Fitting an antibody Fv to a bacterial HicA family toxin

This site poses a mixed chemical problem: a patch of hydrophobic helical surface lies among lysines, an arginine and glutamates. A binder has to cover the nonpolar part while accommodating charges of both signs around it. The target is a HicA family toxin from a bacterial type II toxin-antitoxin system. All structures and binding outcomes here come from computational prediction, and none has been measured.

Target sequence: MPKNIRELITVLEKAGFSNRGGKDSHRNFLHPSEAKVTISGKPGSDALKYQEKEVQSKIEEVKK

Starting Fv: VH: QVQLKESGPGLVQPSQTLSLTCTVSGFSLADYEVNWVRQATGRGLEWMGGVALFDVTLYNSALKSRLTITRDTSKSQVFLKMHSLQSEDTATYYCARVGKDSDGFHYGMDAWGQGTTVTVSS VL: DIQMTQSPASLSASLGETVTIECRASEDIRNKLAWYQQKPGKSPQLLIYNADNLETGVPSRFSGSGSGTQYSLKINSLQSEDVASYFCQHDGPTLTTFGGGTKLELK

Folding the sequences together gives this model.
């Protein structure tokens, strides 16, 4: 089942990313380690597979 | 139907490490956060920590230095390991699923295990 | 961290009475508050989420209200099966905190 955009936003926050803002529904997340990821889309909508994979990859990057 | 079940030793000695397993069914760990909550006899509920999507872990700051939570999604299991046990760690330990709706809002722990009682002998 | 102060710590009431349990947060929690019931010897069960939404299967005599820092659980027409401990919880994105609990007994 696809993840929801809201769930991706929430899990990024749980992993220590902060929303630095953005334009046109883009959210620019920054981690203290300097890892970055941008998430776009309405919070109640299904995420696309590439968004899920990018978020998962960035979270794995900041673990350790 | 959603089920969670805790298992582990009932009696441990001080300074030893506690290892507990939460086995789940009726949902995928890839889709839901699972938390550990404990309750000393006659006391309130204490959130210990949890594991969320993509294996992101969160811990109660008071326990973080001695607590590790992990999971194996393919086995439908969540694990708790806590070292340096003391008598204050005597409690019933619960695992619980964090619920969510179709819009992705999380709402409370909507399914709980039966709990497992751990006694730290003095 | 956010502190949750629950009152009263214990409560005795008669069948058919309406009871109210209070929960105060140390800062605005934006309705991210849940209520749990724990009957003697049993696991907690979710009653209410997001301050005022009843969980499926919960009798309509239970209701939640509040906003900001102050929240309440109300039980209309108390039944014998409502003898339990009740806990509020701030369900925050990164941390969660339980109130100290309220033990409800029959007179």
């Amino acid at each position: 089942m696809p993840k929801n955009i809201r769930e991706l936003i929430t899990v990024l926050e749980k992993a220590g990313f902060s929303n630095r803002g953005g334009k046109d529904s883009h959210r620019n997340f920054l981690h203290p380690s300097e890892a970055k990821v941008t998430i776009s889309g309405k919070p109640g909508s299904d995420a696309l597979k590439y968004q899920e994979k990018e978020v998962q990859s960035k979270i794995e990057e900041v673990k350790k | 139907q959603v089920q969670l079940k805790e298992s582990g030793p009932g009696l441990v000695q001080p300074s030893q490490t506690l290892s507990l397993t939460c086995t789940v069914s009726g949902f995928s760990l890839a889709d839901y956060e699972v938390n550990w909550v404990r309750q000393a006899t006659g006391r309130g509920l204490e959130w210990m920590g949890g594991v969320a999507l993509f294996d992101v872990t969160l811990y109660n700051s008071a326990l973080k230095s001695r607590l590790t939570i992990t999971r194996d999604t393919s086995k439908s299991q969540v694990f708790l390991k806590m070292h340096s046990l003391q008598s204050e760690d005597t409690a019933t330990y619960y695992c619980a699923r964090v619920g969510k709706d179709s819009d992705g809002f999380h709402y409370g722990m909507d399914a709980w295990g039966q709990g497992t009682t751990v006694t730290v002998s003095s | 961290d956010i502190q949750m102060t629950q009152s009263p710590a214990s409560l005795s009431a008669s069948l058919g009475e309406t009871v109210t349990i209070e929960c105060r947060a140390s800062e605005d929690i934006r309705n991210k508050l849940a209520w749990y019931q724990q009957k003697p010897g049993k696991s907690p069960q979710l009653l209410i989420y997001n301050a005022d939404n009843l969980e499926t299967g919960v009798p309509s005599r239970f209701s939640g209200s509040g906003s900001g820092t102050q929240y309440s659980l109300k039980i209309n027409s108390l039944q014998s099966e409502d003898v339990a401990s009740y806990f509020c919880q701030h369900d925050g994105p990164t941390l969660t905190t339980f109130g100290g609990g309220t033990k409800l007994e029959l007179k």

Numbering runs sequentially along each chain. Binder residues are labelled heavy or light, and residues without a chain label belong to the target.

In the starting model, CDR-H2 covers the hydrophobic patch with heavy L53, F54 and V56. From CDR-H1, heavy D31 and E33 form salt bridges with K3 and K14. CDR-H3 lies along R6 and E7, and CDR-L3 reaches K14. This design is the first running best, and each variant is built on the running best and compared with it.

1. With heavy F54->P and heavy F105->Y, predicted affinity falls sharply. Heavy F54 in CDR-H2 had nestled among L8, V11, V55, Q56 and I59, with a backbone hydrogen bond to K63, while heavy F105 in CDR-H3 lay against R6. The variant cannot be placed reliably, so there are no new contacts to read. Proline removes the aromatic ring and constrains the backbone, making it the likelier culprit, though the tyrosine is not tested alone.

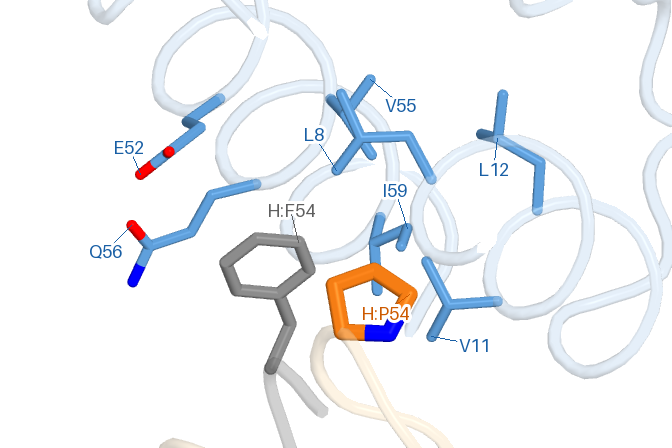
Heavy F54->P superposed near L8, V11, V55 and I59, with the old side chain gray, the new one orange and target residues blue, as in all close-ups. The close-ups each come from a single predicted structure, whose polar contacts are dashed; the description keeps to bonds found in a majority of the models.

2. The binder receives heavy F105->D and light P93->I, and predicted binding improves. Heavy D105 still lies against R6, now offering a complementary charge, although no salt bridge appears. In CDR-L3, light I93 keeps the proline's backbone hydrogen bond to K14 and adds packing against E13 and K14, whose aliphatic stems can suit a hydrophobic neighbour. Heavy D103 also gains a backbone hydrogen bond to N4. Either mutation could be responsible, and both are carried forward.

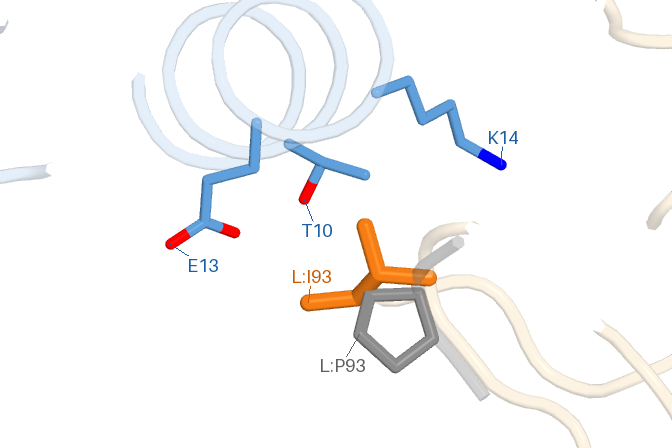
Light P93->I beside T10, E13 and K14.

3. The computed verdict on heavy L53->R with heavy V56->I is greatly reduced binding. Heavy L53 had touched K3, E7 and V11, and heavy V56 had covered V11, K14, A15 and I59. The Fv now docks differently, with heavy R53 forming a salt bridge to E13 and heavy I56 against E13, G16 and S18. Added charge and bulk probably fit the original patch poorly.

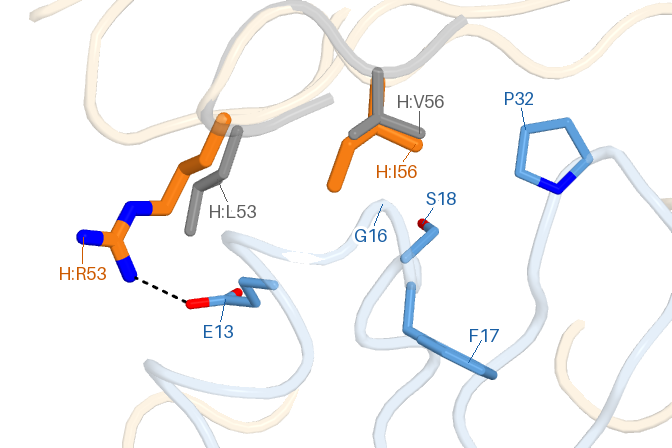
Heavy V56->I and L53->R in superposition, with E13, G16 and S18.

4. The variant with heavy D31->E and heavy K100->Y is predicted to perform far worse than the running best. Heavy D31 had paired with K3, and heavy K100 in CDR-H3 with E7, but now no dependable docking emerges. Glutamate keeps its charge, whereas tyrosine cannot form the lysine's salt bridge, so I suspect the latter more.

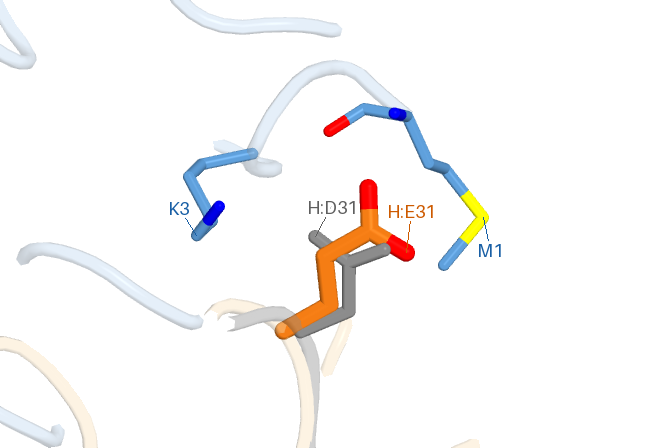
Heavy D31->E superposed near M1 and K3.

5. For heavy D103->N and heavy G104->V, the prediction is no real difference. These CDR-H3 neighbours trade roles: heavy N103 gives up backbone hydrogen bonds to N4 and R6, while heavy V104 makes one to R6, which the glycine only grazed. Heavy S102 adds a backbone bond to R6, and heavy D105 a salt bridge to it. Gains and losses seem to cancel, and neither mutation is kept.

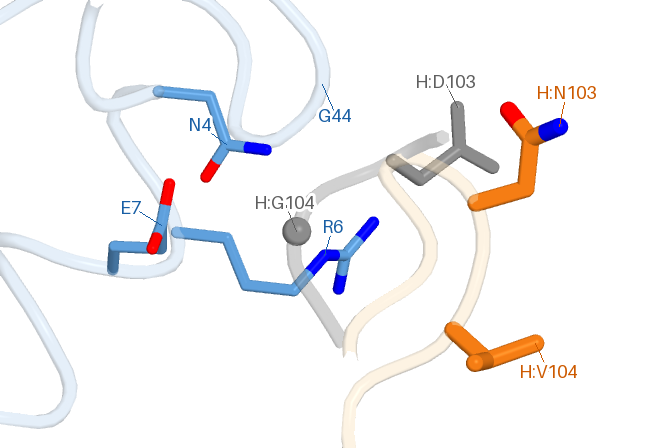
Heavy D103->N and G104->V alongside N4, R6, E7 and G44.

6. After heavy D31->E and light I93->V, predicted affinity decreases. Heavy E31 rests against M1 and lacks the salt bridge to K3, suggesting that length matters as well as charge. Light V93 retains the backbone hydrogen bond to K14 but, one carbon smaller, loses the packing against E13 and K14. Both mutations are chemically conservative, yet each gives up an interaction.

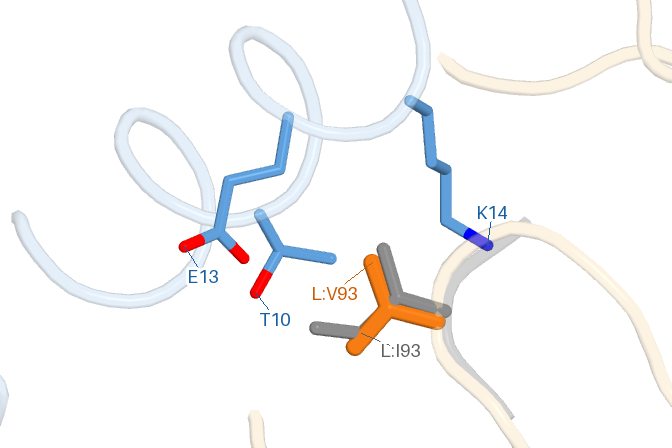
Light I93->V next to T10, E13 and K14.

7. Heavy D31->Y and heavy L58->M are introduced, and modelled binding declines. Tyrosine also trades the K3 salt bridge for contact with M1, and the neighbouring heavy A30 loses its backbone hydrogen bond to K3. In CDR-H2, heavy M58 lies against K14 as leucine did. New packing of heavy F54 against K3 and light T94 against K14 apparently does not make up for the lost polar bonds.

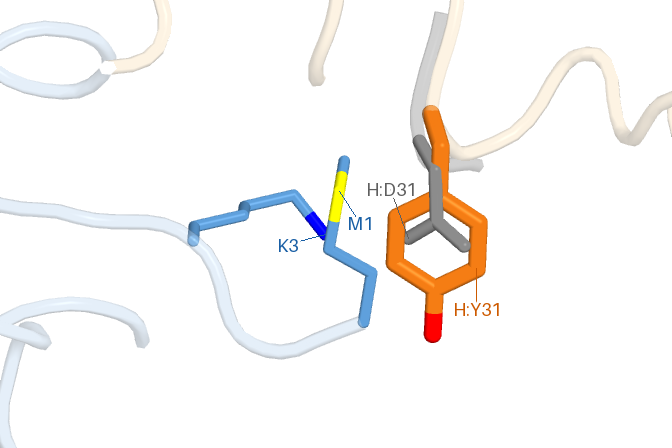
Heavy D31->Y with M1 and K3.

8. For heavy L53->I with heavy H106->E, the computed verdict is improved binding. Heavy I53 stays against K3 and V11 but leaves E7. In CDR-H3, heavy H106 had only brushed T10, whereas glutamate forms a salt bridge with K14, joining heavy E33 at that lysine. Heavy D105 gains a salt bridge to R6, while heavy D103 loses its backbone bond to that arginine. Better charge pairing is a plausible explanation, though the isoleucine may contribute. Both mutations enter the running best.

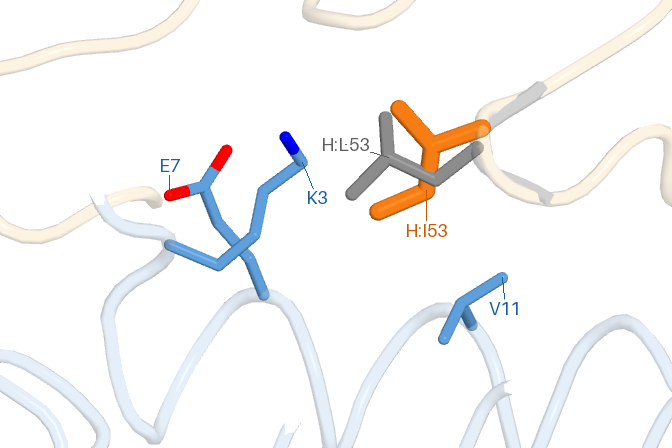
Heavy L53->I among K3, E7 and V11.

9. The variant carrying heavy E106->W and light T94->G is expected to perform worse than the running best. Tryptophan gives up the K14 salt bridge and finds no lasting contact in its place. Light T94 in CDR-L3 had only skimmed E13 and K14, and glycine just skims K14. Heavy D105 loses its salt bridge to R6, while heavy D103 regains its backbone bond there. The lost charge pairs probably matter most.

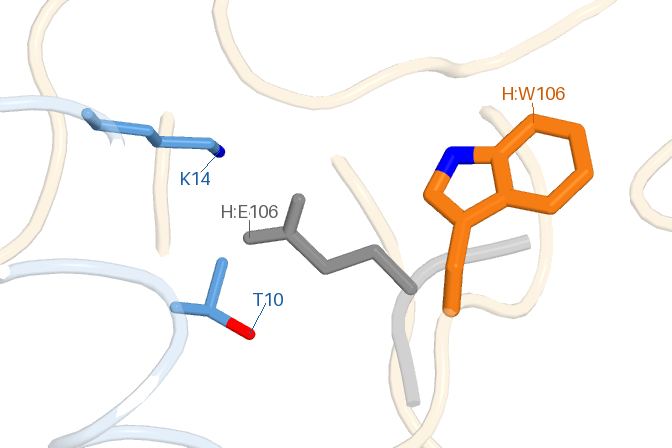
Heavy E106->W near T10 and K14.

10. Heavy A52->L and heavy F54->Y draw a prediction of much weaker binding. The Fv shifts to another pose, in which heavy Y54 has left the hydrophobic patch for E13 and K14. Heavy L52 in CDR-H2 meets S18, where alanine had been at the edge of K14. A hydroxyl may be costly to bury in the patch, or leucine may crowd the loop; this pair cannot tell us which.

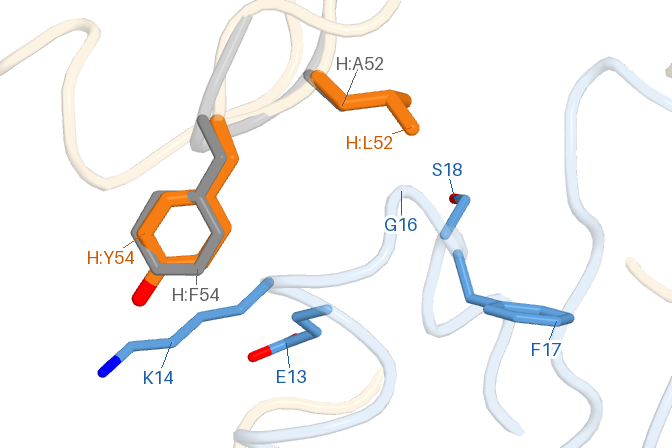
Heavy F54->Y and A52->L in superposition, with E13, K14 and S18.

11. With heavy E106->D and light I93->P, computed affinity drops. The shorter acid still forms the salt bridge to K14, but the restored proline makes only glancing contact with E13 and K14, where isoleucine had packed. Together with variants 2 and 6, this points to the value of isoleucine here, although a second mutation accompanies it each time.

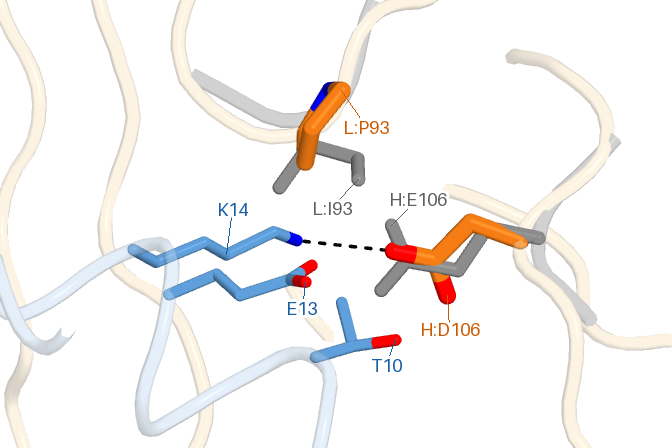
Light I93->P and heavy E106->D facing T10, E13 and K14.

12. The binder takes heavy E33->R and heavy V56->A, and predicted binding declines steeply. No trustworthy complex is obtained, so we can reason only from the old contacts. Arginine puts a positive charge where glutamate paired with K14, and alanine shrinks the side chain that covered V11, K14, A15 and I59. Either could undo the fit.

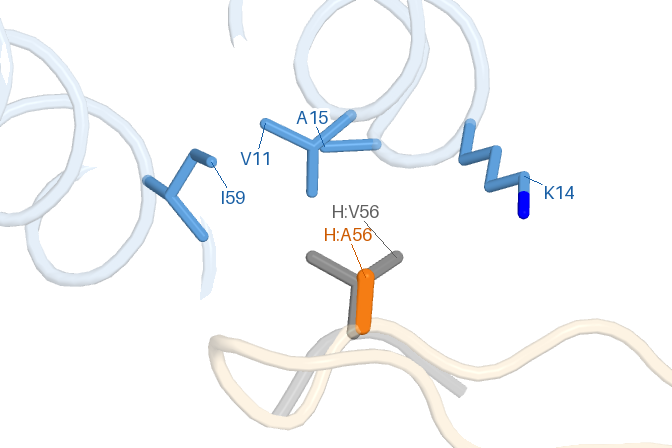
Heavy V56->A superposed near V11, K14, A15 and I59.

13. The modelled verdict on heavy D55->N with heavy D105->E is essentially unchanged binding. In CDR-H2, asparagine removes a negative charge close to E60 and preserves the backbone hydrogen bond to K63. Heavy E105 remains against R6 without the salt bridge, and heavy D103 recovers its backbone bond to R6. Relieved repulsion may offset the lost pair, or both may count for little. The running best is retained.

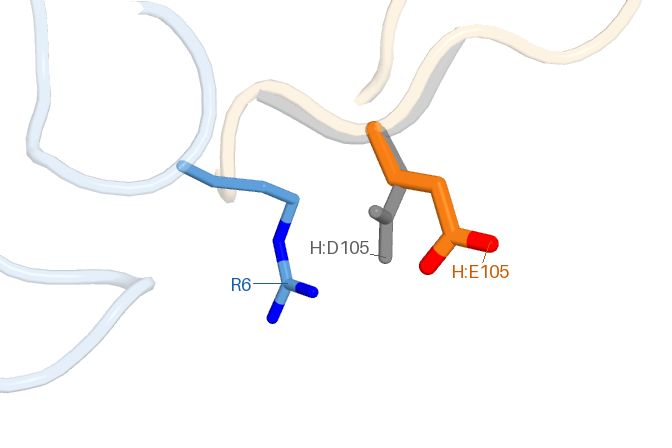
Heavy D105->E beside R6.

14. Against the target, the variant with heavy F54->L and heavy K100->H is predicted to do far worse than the running best. Leucine reaches only Q56 and I59, losing L8, V11, V55 and the backbone bond to K63. Histidine, shorter than lysine and mostly neutral, hardly meets E7, and the salt bridge is gone. New backbone bonds from heavy S102 to N4 and heavy D103 to R6 seem poor compensation.

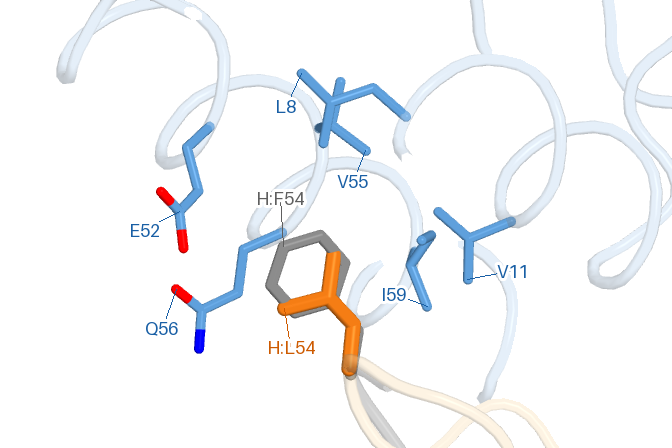
Heavy F54->L amid L8, V11, V55, Q56 and I59.

15. For heavy G104->Q and light T94->G, the computed call is weaker binding. Glutamine lies against N4 and E7, which glycine scarcely reached, but heavy K100 loses its packing against E7, and the backbone bond of heavy D103 moves from N4 to R6. Light G94 again only skims K14. Glutamine may displace its neighbours, or the CDR-L3 glycine, shared with variant 9, may loosen that loop. The contacts do not settle it.

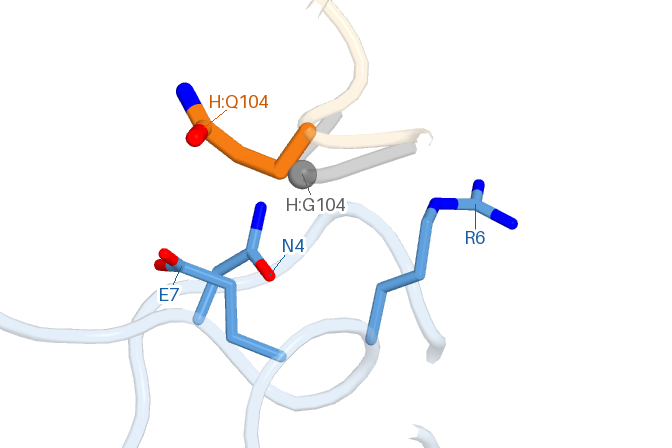
Heavy G104->Q with N4, R6 and E7.

16. Following heavy F54->W and heavy V56->T, predicted affinity decreases. Tryptophan keeps the phenylalanine's contacts, extends to K3 and E52, and hydrogen bonds to Q56. Threonine stays against V11, K14 and A15 but loses I59. Its hydroxyl may suit this nonpolar surface poorly, or the larger ring may strain the fit despite its wider reach.

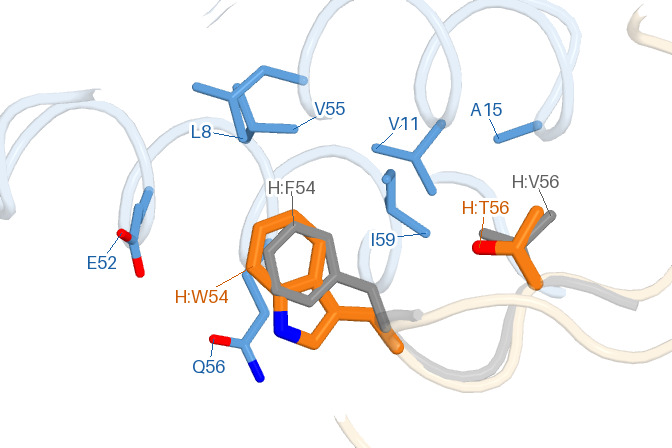
Heavy F54->W and V56->T against L8, V11, A15, Q56 and I59.

The best design overall is variant 8, which carries heavy L53->I, heavy F105->D, heavy H106->E and light P93->I. It is predicted to bind better than the starting Fv, and its interface is modelled with confidence.

Final Fv: VH: QVQLKESGPGLVQPSQTLSLTCTVSGFSLADYEVNWVRQATGRGLEWMGGVAIFDVTLYNSALKSRLTITRDTSKSQVFLKMHSLQSEDTATYYCARVGKDSDGDEYGMDAWGQGTTVTVSS VL: DIQMTQSPASLSASLGETVTIECRASEDIRNKLAWYQQKPGKSPQLLIYNADNLETGVPSRFSGSGSGTQYSLKINSLQSEDVASYFCQHDGITLTTFGGGTKLELK

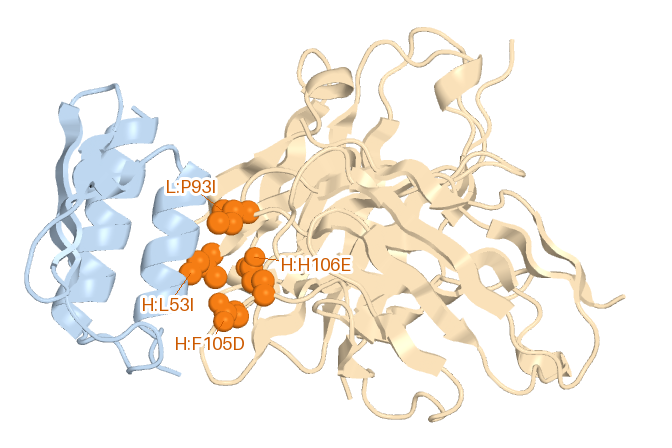
The whole final complex, with the target pale blue, the binder pale orange and the side chains that differ from the start as orange spheres.

Because the mutations come in pairs, any preference at a single position is an inference. With that caveat, the predictions favor a closely fitted nonpolar centre in CDR-H2: phenylalanine at heavy 54 against L8, V11, V55, Q56 and I59, flanked by valine at heavy 56 and isoleucine or leucine at heavy 53. Every variant that alters heavy F54 or V56 fares worse, whether the replacement is larger, smaller or more polar.

Around that centre, they favor complementary charges of the appropriate reach: aspartate at heavy 31 for K3, lysine at heavy 100 for E7, and glutamates at heavy 33 and 106 for K14. Isoleucine at light 93 packs against E13 and K14. The contacts around R6 look more forgiving, with an acid at heavy 105 and room for variation at heavy 103, and heavy 55 appears to accept asparagine.

The predictions argue against putting charge or hydroxyls into the hydrophobic patch, shrinking light I93, placing a positive charge opposite K14, or giving up the salt bridges to K3, E7 and K14 for aromatic bulk.